The target, a bacterial RelE/StbE family toxin: MPLTDTIIYDSICVMEKKYSVVLTAKTKKMIRKMPVEIQDVFTLLVEDIKQNGAILKNWRNFSALGKNKYHCHLKYNWVACWIWEKGTFIVEIYYAGSRENAPY

The starting nanobody: EVQLLESGGGEVQPGGSLRLSCAASGFAVRKADMSWYRQAPGKQREWVSIISFGGDTNYAESVKGRFTISRDNAKNTLYLQMSSLRAEDTAVYYCARVLMGADSYVSEEDVAYWGQGTLVTVKP

This is the structural model for those sequences.
Amino acid sequence: MPLTDTIIYDSICVMEKKYSVVLTAKTKKMIRKMPVEIQDVFTLLVEDIKQNGAILKNWRNFSALGKNKYHCHLKYNWVACWIWEKGTFIVEIYYAGSRENAPY
Amino acid sequence: EVQLLESGGGEVQPGGSLRLSCAASGFAVRKADMSWYRQAPGKQREWVSIISFGGDTNYAESVKGRFTISRDNAKNTLYLQMSSLRAEDTAVYYCARVLMGADSYVSEEDVAYWGQGTLVTVKP
Repeated sequence: MPLTDTIIYDSICVMEKKYSVVLTAKTKKMIRKMPVEIQDVFTLLVEDIKQNGAILKNWRNFSALGKNKYHCHLKYNWVACWIWEKGTFIVEIYYAGSRENAPY
Repeated sequence: EVQLLESGGGEVQPGGSLRLSCAASGFAVRKADMSWYRQAPGKQREWVSIISFGGDTNYAESVKGRFTISRDNAKNTLYLQMSSLRAEDTAVYYCARVLMGADSYVSEEDVAYWGQGTLVTVKP
């Protein structure tokens, strides 16, 4: 009784990721142009989305941009933007790059 | 500056084993999705294996059960342990840092940085 409850239940609960993140070919090109330090921060954002979804109030300057669109700041002058339709489990990041060139 | 330097390639008999290493500089391997790709003579470069930021691993079907990807975060080094090697495993093997969130690991568009490659030859 106690063995199956401890190992299997805890592993399933801890390791479960609820969301998938999708990048377009255009967004992949943007990410490759970012400094590696910013790519490191972007990796943390993607992992947080996979675990917790599109609403990430703990990220710097997180806000809705309207029409299922959201953004946050990755670091000094760098932002990411994504789209998520409520009730779905797929989040598309459509921009990652400089704040100056952000689509908002 | 980012660099990925592979080593450990060479000639091996069928059924043999090799361990490939990839020394990374300019970033910490623990903060990235890291992958191995390979390119056989006359073929397109193909995805072999990935170790994600969170430590999850995955493998191409052709190598599953024979290859093991791992990393040593203290040495900032990615590894590929290859066993039960076959002639069709002959290729140049590339270490790569890949983009997060992609649903395809088989495209070169998924790679942010490439290593130089190390040749593995499985002799008959």

The site is mostly helical. The target's basic Lys28 and Arg32 meet the binder's CDR3, its acidic Asp40 pairs with binder Arg97, and its Glu47 lies against CDR2. Among these charges, target Ile31, Val36, Leu44 and Val46 offer hydrophobic surface. Numbering is sequential along each chain, with no antibody scheme.

Structures and outcomes alike are computed, not measured: binding changes reflect how a structure prediction model scores each variant's interface.

## Candidate 1: position 113

Mutating the binder's tyrosine 113 to tryptophan is predicted to be very harmful. This CDR3 tyrosine rests on target Val36 and Gln39 and hydrogen-bonds to the latter. The variant cannot be placed reliably, perhaps because tryptophan is bulkier and lacks the hydroxyl.

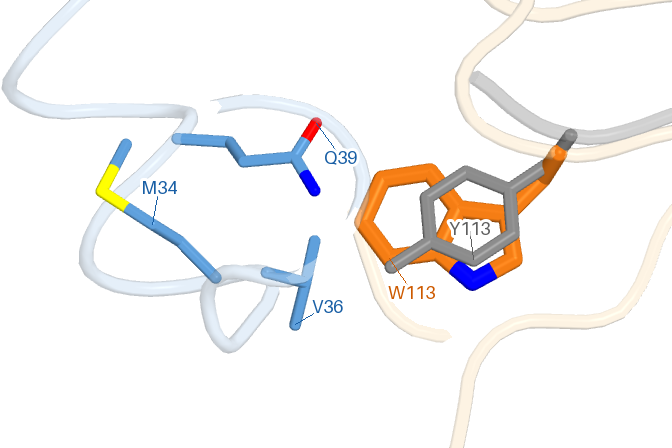
Tyrosine 113 (gray) to tryptophan (orange), with target Met34, Val36 and Gln39 in blue. These views use one predicted model apiece and draw its polar contacts as dashes; a bond that most other predictions lack is treated as absent in the text.

## Candidate 2: position 112

With alanine 112 to tyrosine in CDR3, predicted affinity increases, and this becomes the current lead. Alanine only grazes target Arg32 and Gln39, whereas the ring lies against Ile31 and Gln39. The binder also shifts, bringing its Leu99 onto target Leu23 and Phe42, so added packing plausibly explains the gain.

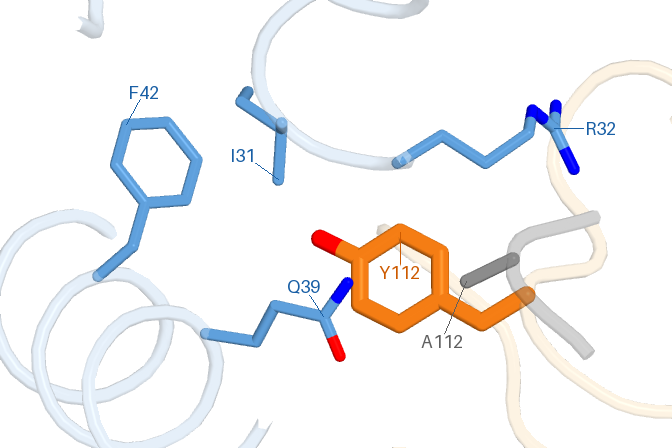
Alanine 112 to tyrosine, beside target Ile31, Arg32 and Gln39.

## Candidate 3: position 113

Tyrosine 113 to leucine is far inferior by the score. Leucine's side chain cannot make the hydrogen bond to target Gln39, and no convincing complex emerges. Taken with tryptophan, this suggests that tyrosine's shape and hydroxyl suit the spot.

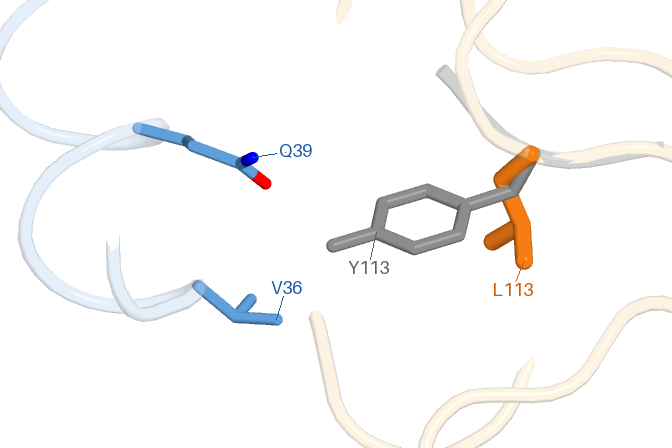
Tyrosine 113 to leucine, overlaid on the earlier pose, near target Val36 and Gln39.

## Candidate 4: position 112

Changing tyrosine 112 to arginine sharply decreases predicted affinity. The ring covers target Ile31 and Gln39, while the variant has no dependable placement. A positive charge may be unwelcome so near target Arg32.

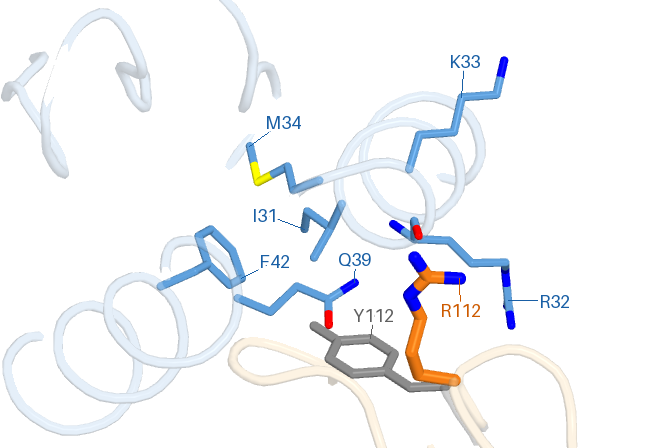
Tyrosine 112 to arginine, overlaid on the earlier pose, near target Ile31, Arg32 and Gln39.

## Candidate 5: positions 27 and 112

Phenylalanine 27 to aspartate, with tyrosine 112 to phenylalanine, is predicted to be harmless but no improvement, so neither is kept. In CDR1, Phe27 only brushes target Val36 and Asp40, and aspartate makes no lasting contact. The pose shifts, but Phe112 still covers target Ile31 and Gln39 and adds Arg32, suggesting that the hydroxyl is dispensable here.

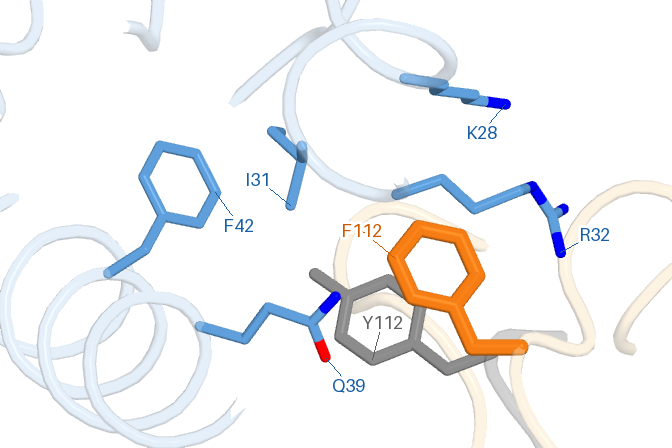
Tyrosine 112 to phenylalanine, with target Ile31, Arg32 and Gln39.

## Candidate 6: positions 99 and 112

Combining leucine 99 to valine with tyrosine 112 to histidine is expected to give a much weaker binder. In the current lead, CDR3's Leu99 nestles among target Leu23, Lys28, Ile31 and Phe42, with Tyr112 also on Ile31. The variant docks uncertainly, and either the shorter valine or the more polar histidine could be responsible.

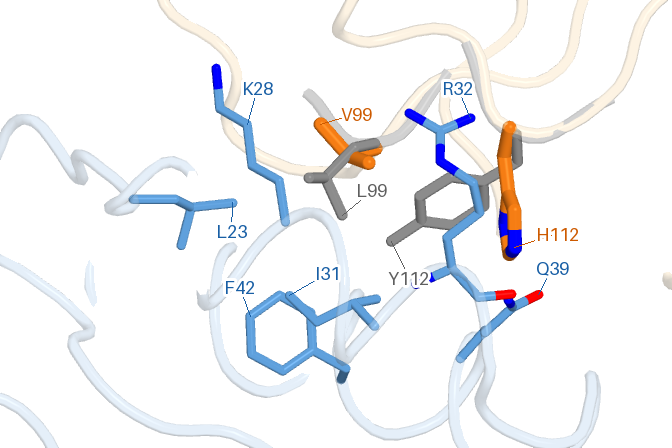
Leucine 99 to valine and tyrosine 112 to histidine, overlaid on the earlier pose, near target Leu23, Ile31 and Gln39.

## Candidate 7: positions 54 and 109

Glycine 54 to lysine, with glutamate 109 to aspartate, is far superior by the score, and both join Tyr112 in the current lead. CDR2's glycine hardly reaches target Glu47, whereas lysine lies against it and forms a salt bridge. In CDR3, residue 109 keeps its backbone hydrogen bond to target Arg32.

As the pose shifts, binder Tyr113 settles onto target Gln39, while binder Leu99 leaves Phe42 and Val111 loses its backbone bond to Arg32. The salt bridge is the likeliest benefit, though the mutations are not tested separately.

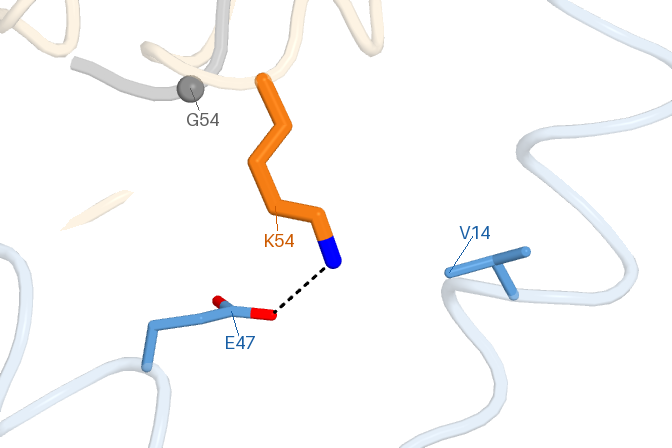
Glycine 54 to lysine, with target Val14 and Glu47.

## Candidate 8: position 109

Aspartate 109 to glycine leaves predicted affinity about the same, and aspartate stays. The hydrogen bond to target Arg32 survives, consistent with its relying on the backbone.

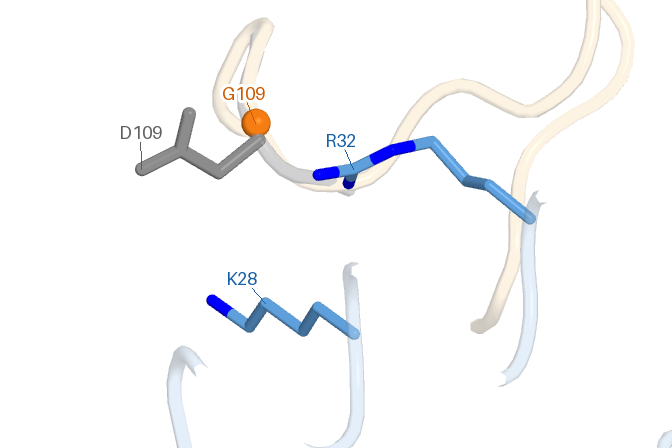
Aspartate 109 to glycine, beside target Lys28 and Arg32.

## Candidate 9: positions 31 and 97

Mutating the binder's lysine 31 to asparagine in CDR1 and arginine 97 to lysine in CDR3 is predicted to be harmful. Both still meet target Asp40, with Lys97 keeping the salt bridge and also touching Val36. Binder Tyr113 loses its packing on target Gln39, but other contacts form, so the structure offers no clear explanation.

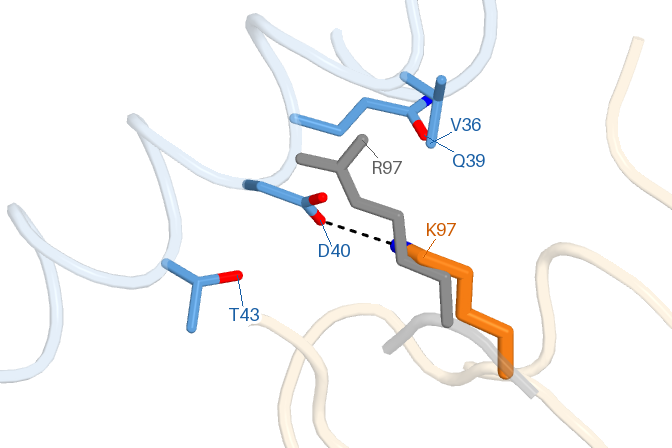
Arginine 97 to lysine, near target Val36, Gln39 and Asp40.

## Candidate 10: position 112

Returning tyrosine 112 to alanine is predicted to be helpful, and the mutation is carried forward. Packing against target Ile31, Arg32 and Gln39 largely disappears, but binder Val2 and Phe27 now reach target Val36, and binder Val111 regains its backbone bond to Arg32. The ring's value seems to depend on context: with Lys54 and Asp109 present, it may hinder neighboring contacts.

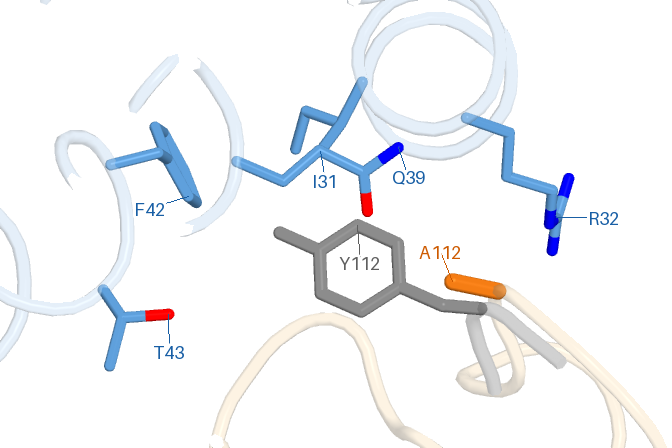
Tyrosine 112 to alanine, with target Ile31, Arg32 and Gln39.

## Candidate 11: position 54

With lysine 54 to aspartate, predicted affinity decreases steeply. The salt-bridge partner of target Glu47 becomes a like charge, and the model finds no trustworthy arrangement. Repulsion is a reasonable inference.

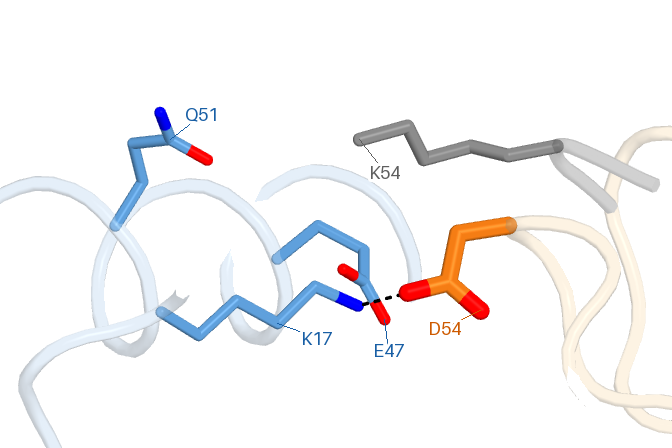
Lysine 54 to aspartate, near target Lys17, Glu47 and Gln51.

## Candidate 12: positions 97 and 113

Arginine 97 to histidine plus tyrosine 113 to leucine is much inferior by the score. The original residues supply a salt bridge to target Asp40 and a hydrogen bond to Gln39, and the variant's binding mode is unresolved. Leu113 alone was already costly, so histidine's share is unknown.

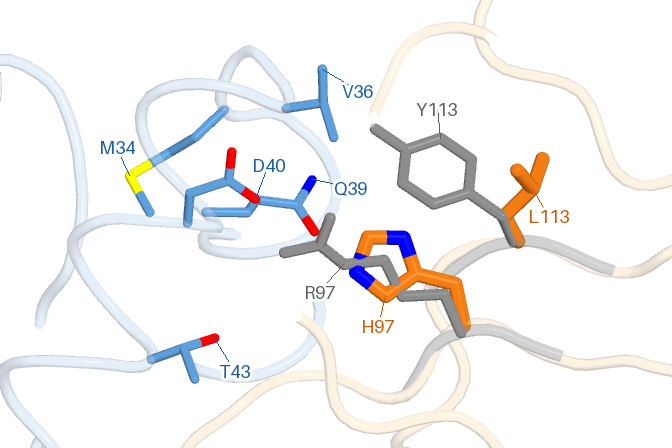
Arginine 97 to histidine and tyrosine 113 to leucine, overlaid on the earlier pose, near target Val36, Gln39 and Asp40.

## Candidate 13: positions 29 and 100

The candidate with valine 29 to isoleucine and methionine 100 to valine is expected to be a weaker binder. Neither residue at CDR1 position 29 touches the target consistently. CDR3's Met100 spans target Val21, Leu23 and Val46, while valine misses Val21, making shorter reach the likelier, though unproven, cause.

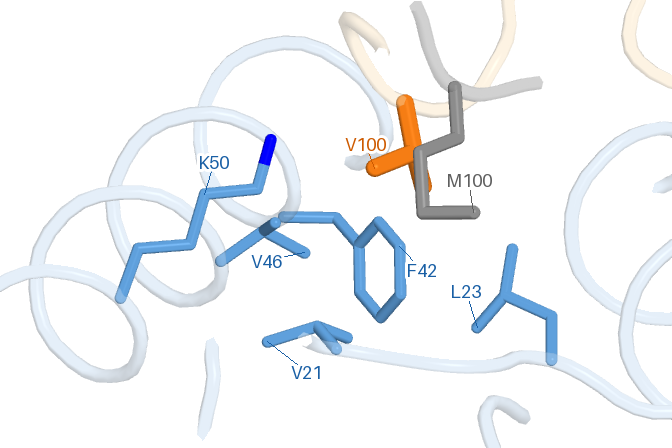
Methionine 100 to valine, among target Val21, Leu23 and Val46.

## Candidate 14: position 27

Phenylalanine 27 to arginine is predicted to be very harmful. The ring now sits on target Val36, and the variant cannot be docked with confidence. Aspartate was tolerated in an earlier background, so arginine's length or positive charge may matter more than losing the ring.

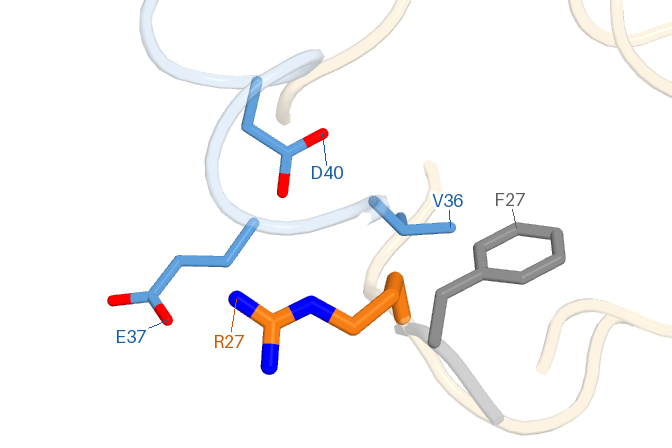
Phenylalanine 27 to arginine, beside target Val36, Glu37 and Asp40.

## Candidate 15: positions 33 and 109

Aspartate 33 to isoleucine, together with aspartate 109 to tryptophan, greatly decreases predicted affinity. CDR1's Asp33 only skims target Thr43, while Asp109 now holds target Arg32 by both a backbone bond and a salt bridge. No reliable complex forms, and either hydrophobic replacement could be at fault.

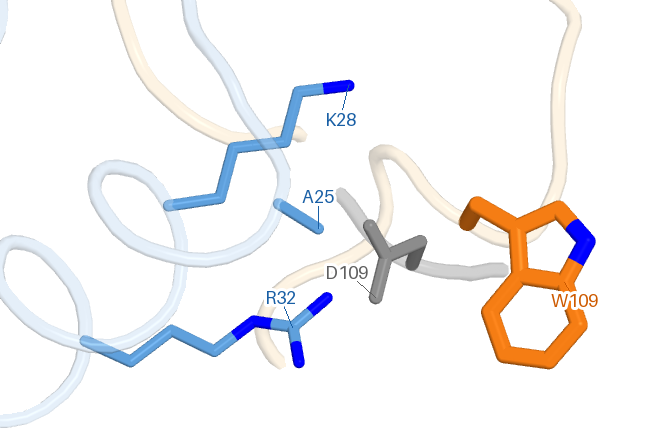
Aspartate 109 to tryptophan, near target Ala25, Lys28 and Arg32.

## Candidate 16: positions 97 and 109

Pairing arginine 97 to lysine with aspartate 109 to proline is far inferior by the score. Lys97 still bridges to target Asp40, but Pro109 lets go of Arg32, and binder Gly101 loses a backbone bond to target Lys50. Proline may distort the loop, although Lys97 also appeared in an earlier inferior candidate.

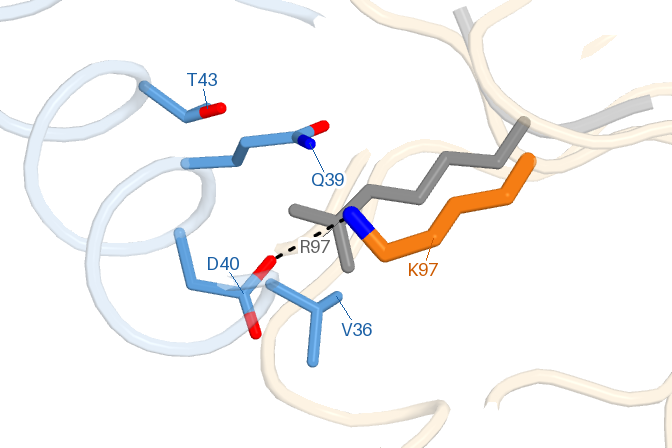
Arginine 97 to lysine, with target Val36, Asp40 and Thr43.

## What the predictions favor

The best design overall is candidate 10: EVQLLESGGGEVQPGGSLRLSCAASGFAVRKADMSWYRQAPGKQREWVSIISFKGDTNYAESVKGRFTISRDNAKNTLYLQMSSLRAEDTAVYYCARVLMGADSYVSEDDVAYWGQGTLVTVKP

It differs from the start only by glycine 54 to lysine and glutamate 109 to aspartate. Its interface is confidently modelled, and it is expected to be a much stronger binder.

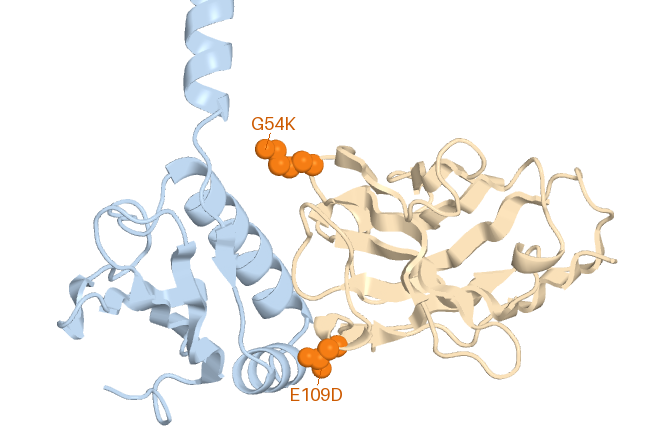
The final complex, with the target pale blue, the binder pale orange and side chains that differ from the start as orange spheres.

The predictions favor complementary charges: binder Lys54 against target Glu47, Arg97 against Asp40, and Asp110 against Lys28. They also favor an intact CDR3 backbone alongside target Arg32, with aspartate or glycine serving at binder position 109.

For packing, the favored binder keeps Tyr113 on target Val36 and Gln39, Leu99 on Ile31, and a long hydrophobic Met100 across Val21, Leu23 and Val46. Its Phe53 covers target Thr43, Leu44 and Glu47, though this residue, like Asp110, is never varied. Alanine is preferred to tyrosine at 112 once Lys54 and Asp109 are present.

The predictions argue against aspartate at binder position 54, arginine at 27 or 112, and leucine or tryptophan at 113. Proline or tryptophan at 109, valine at 99 or 100, and replacements for Arg97 also look unfavorable, but that evidence comes only from paired mutations.